# Reading the interface between a nanobody and RelG

The target, the bacterial toxin RelG: MVLYKILWKKSAEKDLKNIPHKLINRIIEVIDSLSKNPLPPRVRKITGSVNLYRLRIGDYRIIYEVNSNIKNVMIIYIRNRKDVYK

The starting nanobody (VHH): EVQLVESGGGVVQPGGSLRLSCAASGFTISSRGMYWYRQAAGIERELIASIYSFGLTYYADSVKGRFTISRDNSENTMYLQMNSLRAEDTGLYYCVKITYLDGFDFDAPEIEHWGQGTLVTVSS

Backbone model:
């Protein structure tokens, strides 16, 4: 089994601090599972990108980058769906 | 089988320190979010500290700056270093693991694994 290293941008770490604790547990467990499978069935590739992906967990969206050459997953941000509406 | 065993509780004077331990078996502690809860008499259990993968930690306001959660992956053990203890910190302290049956589905059930607790008494 090949494990991806999970890396976090500071923006994503900051995003976590503003999420209710009950929900953050669920979100972190999903993110940790990306080390075993960085492209789970519900993932969507971001249109026009080479390696950016979006997962939806409840009302939150996780944007992350996958580099399969070096086996890294970089968590970029975690945002509530209503915060991205314009 | 998941088992969690707390230790290190005891009687201490205000301003004192204790270090609690949570020995885990049946899973690898490094890959999971782990939690400390406490329960004072007549009060609901309160989440006081969490540690996640990659060194992320969170603390309740009531303990922030005084308590430090950590883990030793080689011993499969989580710790809670408690400093500057106050009478209000008296209670039964539990380590907790939550297993999510489907992390993508907020409606899916979750399983909570609780230790037996270790008693901390802060008295003059």
């Amino acid at each position: 089994m090949v494990l991806y290293k999970i890396l976090w941008k500071k923006s994503a770490e900051k995003d976590l601090k503003n999420i209710p604790h009950k929900l953050i547990n669920r979100i972190i467990e999903v993110i940790d599972s990306l080390s075993k499978n960085p492209l789970p069935p519900r993932v969507r590739k971001i249109t026009g990108s080479v390696n950016l992906y979006r997962l939806r967990i409840g009302d939150y969206r996780i944007i992350y980058e996958v580099n399969s050459n070096i086996k890294n997953v970089m968590i970029i941000y975690i945002r509530n769906r209503k915060d991205v509406y314009k | 089988e998941v088992q969690l065993v707390e230790s290190g509780g005891g009687v201490v004077q205000p301003g004192g320190s204790l270090r609690l331990s949570c020995a885990a078996s049946g899973f690898t502690i490094s890959s999971r979010g782990m939690y400390w809860y406490r329960q004072a008499a007549g009060i609901e259990r309160e989440l006081i500290a969490s540690i996640y993968s990659f060194g992320l930690t969170y603390y309740a306001d009531s303990v922030k700056g005084r308590f430090t959660i950590s883990r030793d992956n080689s011993e499969n053990t989580m710790y809670l270093q408690m400093n500057s203890l106050r009478a209000e910190d008296t209670g039964l302290y539990y380590c907790v693991k939550i297993t999510y049956l489907d992390g993508f589905d907020f409606d899916a059930p979750e399983i909570e694994h609780w230790g037996q607790g270790t008693l901390v008494t802060v008295s003059s």

The site centred on a RelG helix bearing N25, R26 and E29, flanked by a patch around W8 and a largely hydrophobic surface including V30, L55 and I57. Numbering is sequential along each chain, not by an antibody scheme. Each round changed the binder and compared it with the best design so far, the reference. All structures and binding effects were computed, and only experiments could confirm them.

## CDR3 against the helix and strand

Round 1 made F106→P in CDR3, and predicted affinity fell relative to the reference. The phenylalanine had rested against RelG's L23, R26, I57 and G58, whereas the variant had no reliable pose. Proline is smaller and restricts the backbone, which may not have suited this version of the loop.

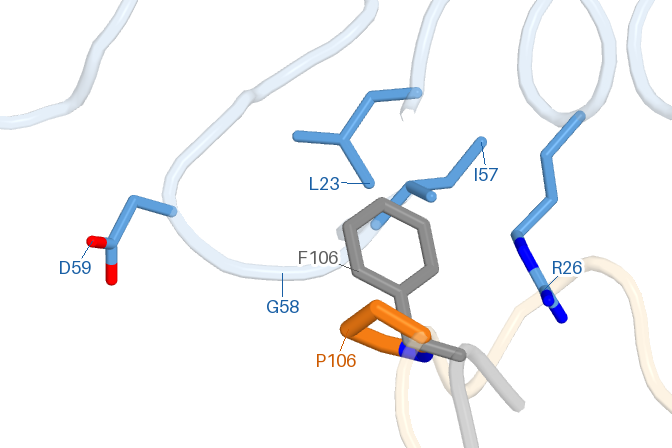
F106→P near RelG's L23, R26 and I57, with the old side chain gray, the new one orange and target residues blue. Here and below, any dashes link polar atoms that lie close in one sampled model; a bond that most other predictions lack is treated as absent in the text.

With F104→D in round 2, recognition was expected to deteriorate. The ring had covered RelG's V30, R42 and L55, and the variant could not be placed confidently. Aspartate might pair with arginine, but probably suited the hydrophobic neighbours poorly.

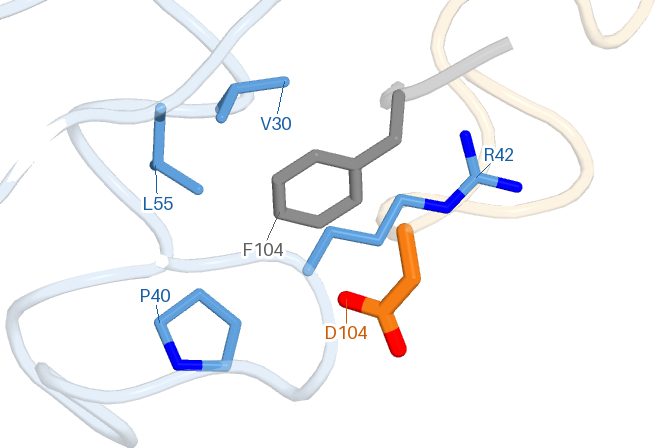
F104→D, overlaid on the reference pose, near RelG's V30, R42 and L55.

Round 3 paired Y100→H with F104→E, a predicted downgrade. CDR3's Y100 had lain across RelG's N25, R26 and E29. No dependable pose emerged, and either the smaller ring at 100 or the charge at 104 could have been responsible.

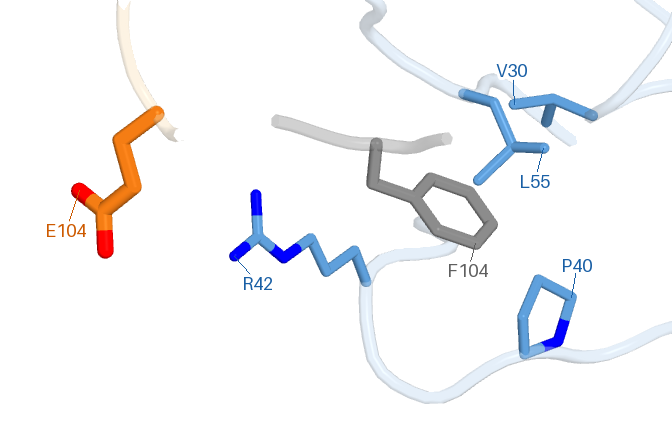
F104→E, overlaid on the reference pose, near RelG's V30, P40 and R42.

## Around RelG's N25 and R26

For Y35→T in round 4, computed affinity dropped. This CDR1 tyrosine had both touched and hydrogen-bonded to RelG's N25. Threonine keeps a hydroxyl but probably lacked the reach, although its placement was uncertain.

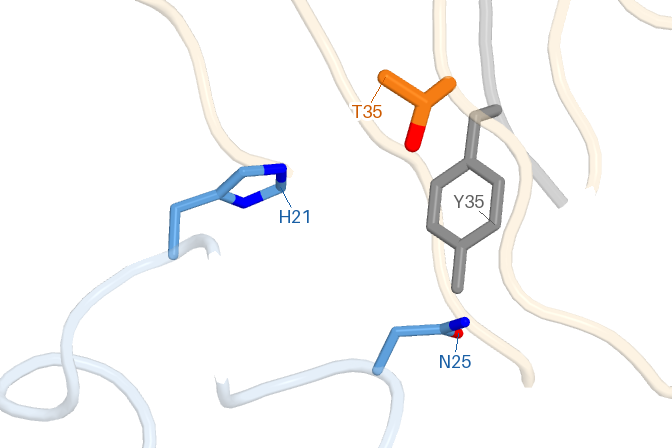
Y35→T beside RelG's H21 and N25.

When round 5 combined Y35→P, S50→T, F54→L and E110→R, modelled recognition worsened. Besides Y35's bond, this put at risk CDR2's contacts, where S50 had grazed RelG's H21 and F54 had met its I6 and W8. CDR3's E110 had formed a salt bridge with RelG's R26, so charge repulsion was plausible, but the pose was unresolved and no cause was isolated.

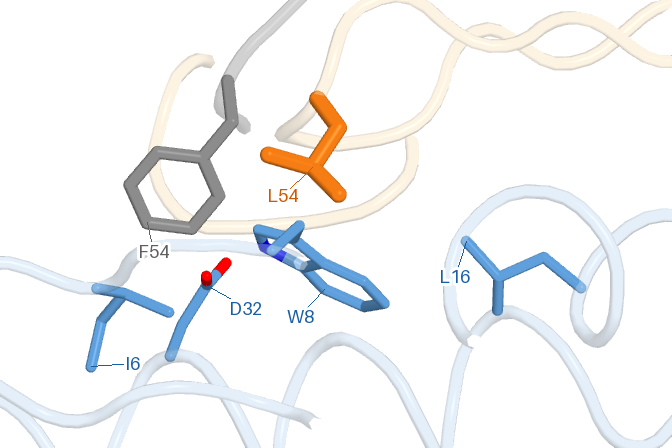
F54→L near RelG's I6, W8 and L16.

Round 6, Y100→Q with G103→E, counted as a step down in predicted binding. It removed a ring from the helix face and put a charge where CDR3's glycine had brushed RelG's R26, V30 and I57. Either could have hurt, and the new contacts remained uncertain.

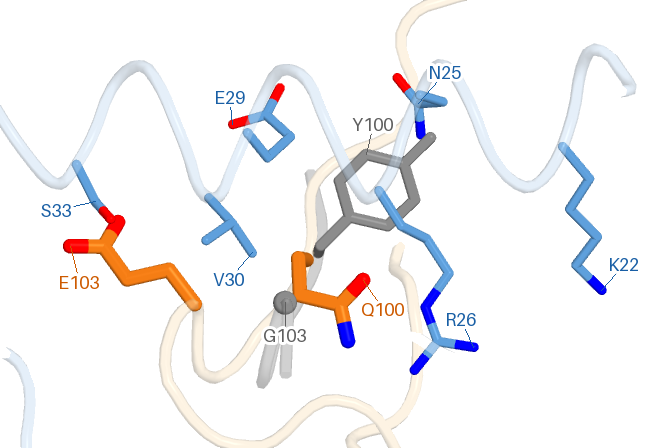
Y100→Q and G103→E along RelG's N25, R26, E29 and V30.

For round 7's Y35→F, I98→G, Y100→P and D105→T, predicted affinity declined. Both tyrosines had contacted RelG's N25. In CDR3, I98 had lightly touched the target's N25 and E29, and D105's backbone had bonded to its R26. No clear pose formed, perhaps because glycine and proline reshaped the loop or because position 35 lost its hydroxyl.

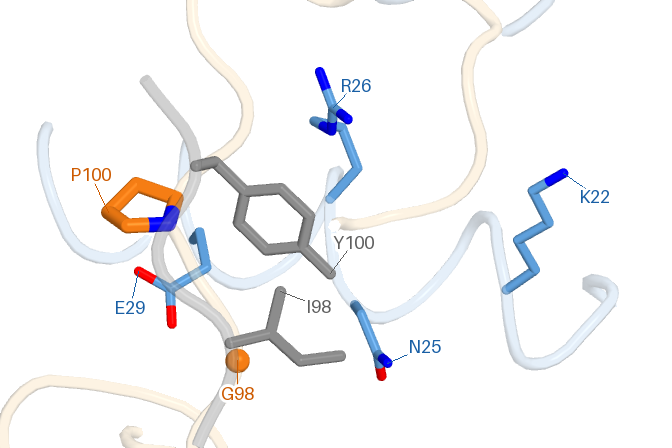
Y100→P and I98→G, overlaid on the reference pose, near RelG's N25, R26 and E29.

With Y100→R alone in round 8, recognition was predicted to suffer. The variant found no settled position. A flexible, positive side chain apparently could not replace the flat ring beside RelG's R26, even with the target's acidic E29 nearby.

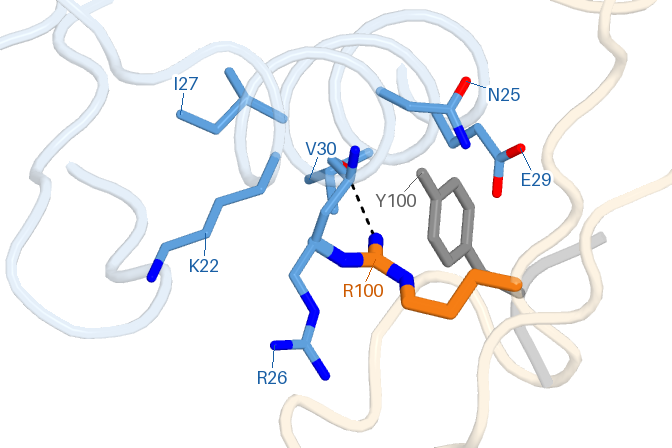
Y100→R facing RelG's N25, R26 and E29.

## The flanks of the site

Round 9 joined Y58→D and D105→W, a computed setback for binding. CDR2's Y58 had lacked a steady target contact, while D105 had reached RelG's R26 through its backbone. Bulky tryptophan might have disturbed that geometry, but there was no trustworthy pose to check.

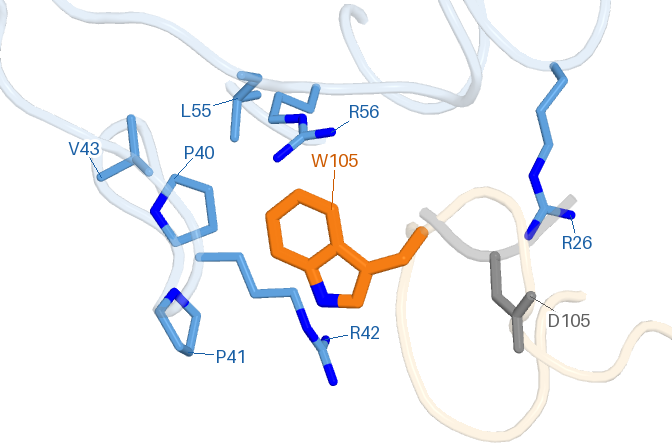
D105→W near RelG's R26, R42 and L55.

For Y58→L alone in round 10, modelled affinity fell. The variant's pose was uncertain, and since the tyrosine had held no steady contact, the contacts did not explain the loss.

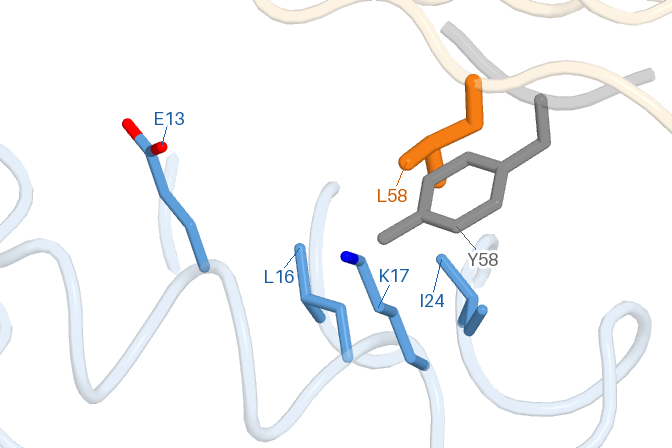
Y58→L near RelG's E13, L16, K17 and I24.

Once round 11 made F54→P, recognition was expected to weaken. The ring had leaned on RelG's I6 and W8, and the variant did not dock convincingly. Proline may have offered too little surface or bent CDR2.

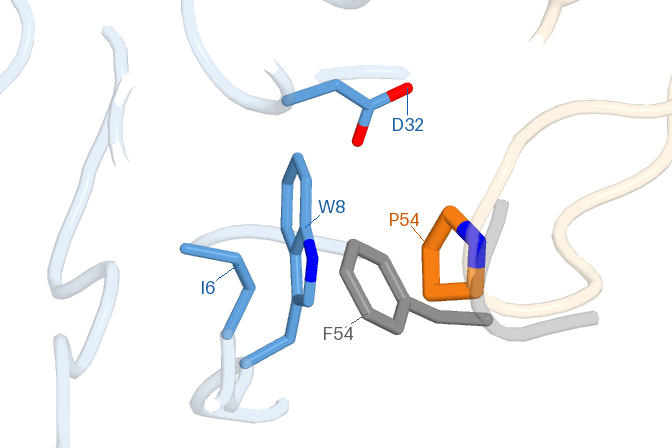
F54→P, overlaid on the reference pose, near RelG's I6 and W8.

## The CDR loops around RelG's I28 and E29

Round 12's R32→K, in CDR1, was a predicted upgrade and became the reference. Arginine had only skimmed RelG's E29, whereas lysine formed a salt bridge with it, perhaps because its compact charged tip fitted better. The binder's G33 also gained a backbone hydrogen bond to RelG's N25. In exchange, binder Y52 lost its bond to that asparagine, and binder F54 and L56 lost contact with the target's I6 and W8, respectively.

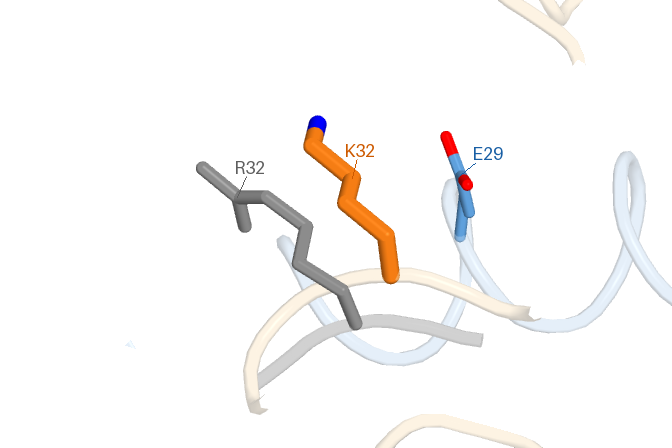
R32→K beside RelG's E29.

For F54→S, Y100→F, F104→S and E110→Y in round 13, predicted affinity fell sharply. Serines replaced rings that had covered RelG's W8 and I28 on one side and V30, R42 and L55 on the other. Y100, now hydrogen-bonded to the target's N25, lost its hydroxyl, and position 110 lost the charge that had paired with the target's R26. No reliable pose remained, plausibly from the combined losses.

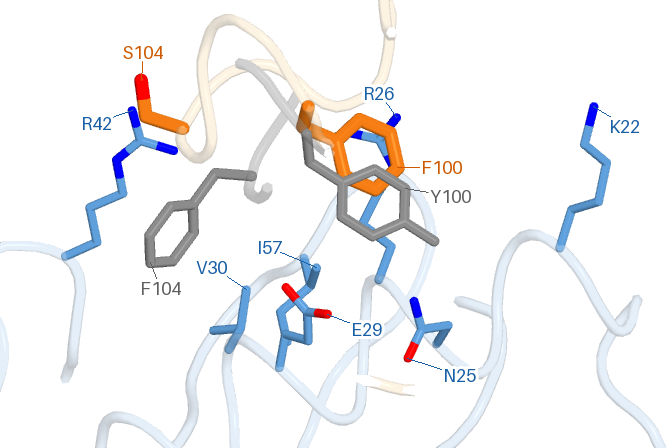
Y100→F and F104→S, overlaid on the reference pose, near RelG's N25, R26, V30 and R42.

With F54→I in round 14, modelled recognition improved, and the change was kept. Isoleucine met RelG's W8 and I28 just as phenylalanine had. The partners alone did not explain the gain, though a compact, branched side chain may have fitted more comfortably.

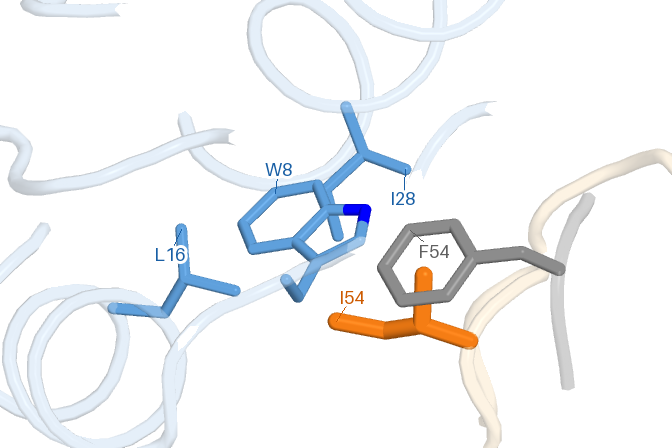
F54→I among RelG's W8, L16 and I28.

## CDR2 and the tip of CDR3

Round 15 combined Y52→F, D102→E, F104→T and F106→L, a large downgrade in computed binding. CDR2's Y52 had lain against RelG's I24, N25 and I28, and D102's backbone had bonded to the target's R26. F104 had covered RelG's V30, P40 and L55, and F106 the patch around its I57. The variant could not be positioned with confidence. Losing the ring at 104 was a plausible but unisolated cause.

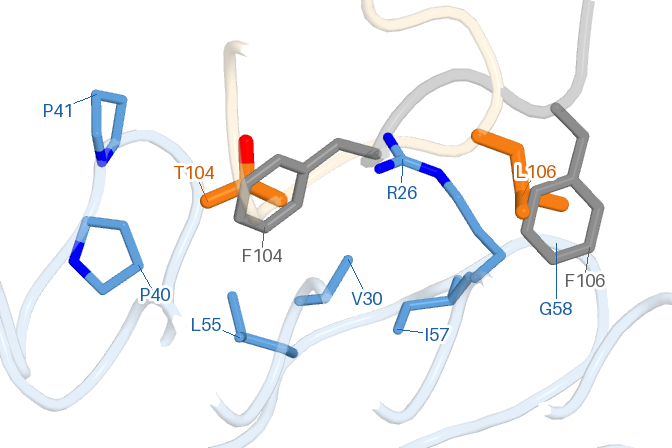
F104→T and F106→L near RelG's V30, L55 and I57.

For G103→L with F106→L in round 16, predicted affinity rose, and both entered the reference. Where glycine had made only glancing contact, L103 nestled against RelG's E29 and V30 and bonded through its backbone to the target's R26, while binder D105 lost its own bond there. L106 kept phenylalanine's partners. The added packing at 103 was a likely contributor, but neither change was tested alone.

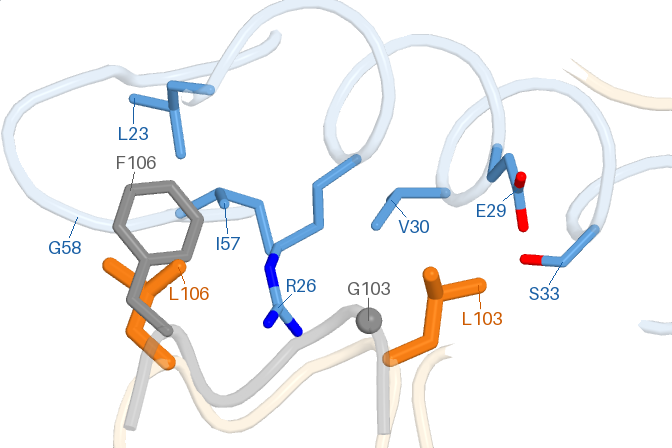
G103→L and F106→L against RelG's L23, R26, E29 and V30.

When round 17 made Y52→V, T99→D, F104→Y and L106→P, recognition was predicted to improve, and all were carried forward. V52 kept RelG's N25 and I28 but released its I24, which binder L56 picked up. Position 99 had no steady contact before or after. Y104 retained RelG's V30 and P40, traded a backbone bond to its R42 for packing, and reached its L55 and I57. P106 preserved leucine's contacts, and binder D105 regained its backbone bond to RelG's R26.

No single change could claim the gain. Proline at 106 had fared worse in round 1, which suggested that its fit depended on the surrounding residues.

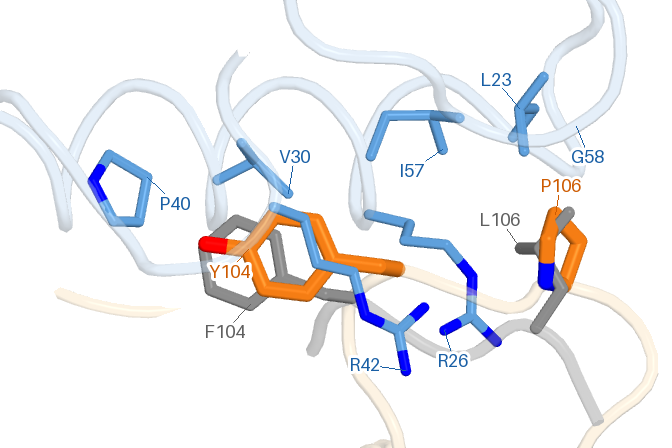
F104→Y and L106→P near RelG's L23, V30, R42 and I57.

Round 18 brought I54→F, Y58→L, Y100→R and Y104→D, a steep predicted downgrade. I54 had contacted RelG's W8 and I28, Y58 now touched its H21, and Y100 had hydrogen-bonded to its N25 and the backbone of its R26. Aspartate also replaced Y104's broad packing surface. The pose was unresolved, and each incoming residue had been the less favored option in an earlier single comparison, so several probably contributed.

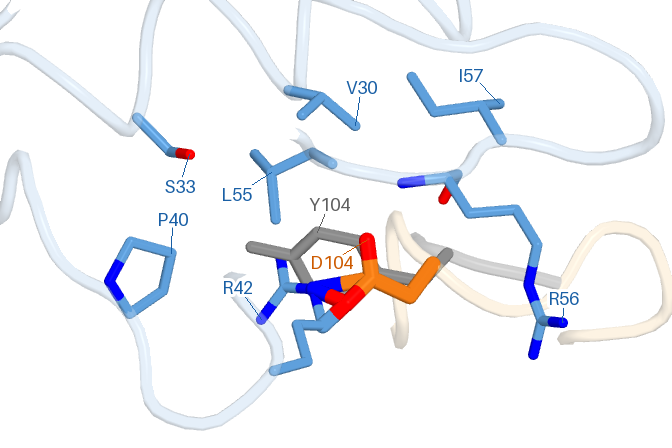
Y104→D near RelG's V30, P40, R42 and L55.

## The whole interface

The best design came from round 17 and was predicted to bind far better than the start. It carried R32→K, Y52→V, F54→I, T99→D, G103→L, F104→Y and F106→P.

Its sequence: EVQLVESGGGVVQPGGSLRLSCAASGFTISSKGMYWYRQAAGIERELIASIVSIGLTYYADSVKGRFTISRDNSENTMYLQMNSLRAEDTGLYYCVKIDYLDLYDPDAPEIEHWGQGTLVTVSS

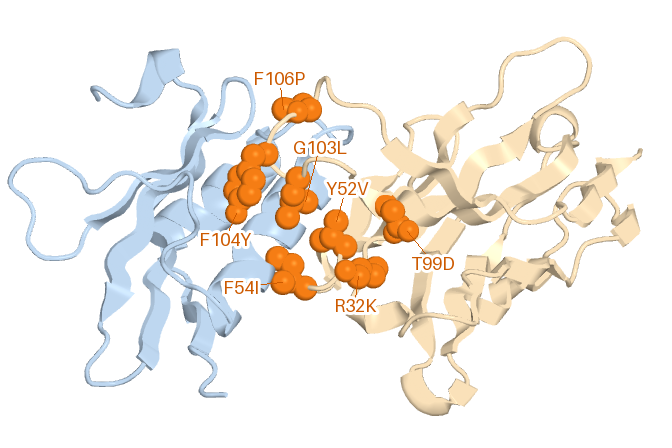
The final complex, with RelG pale blue, the binder pale orange and side chains that differ from the start as orange spheres.

The predictions favored a binder that met RelG's helix with polar partners: lysine at 32 near the target's E29, tyrosine at 100 across its N25 and R26, and glutamate at 110 for that same arginine, which the backbones of binder residues 102, 103 and 105 also held. On either side they favored hydrophobic packing, with isoleucine at 54 and an aromatic ring at 104. Valine at 52, leucine at 103 and leucine or proline at 106 were supported only in combinations.

They argued against acidic or small polar residues at 104, proline at 54, and proline at 106 in the otherwise unchanged starting loop. They also favored keeping the binder's tyrosines at 35, 58 and 100, even where the contacts offered no clear reason.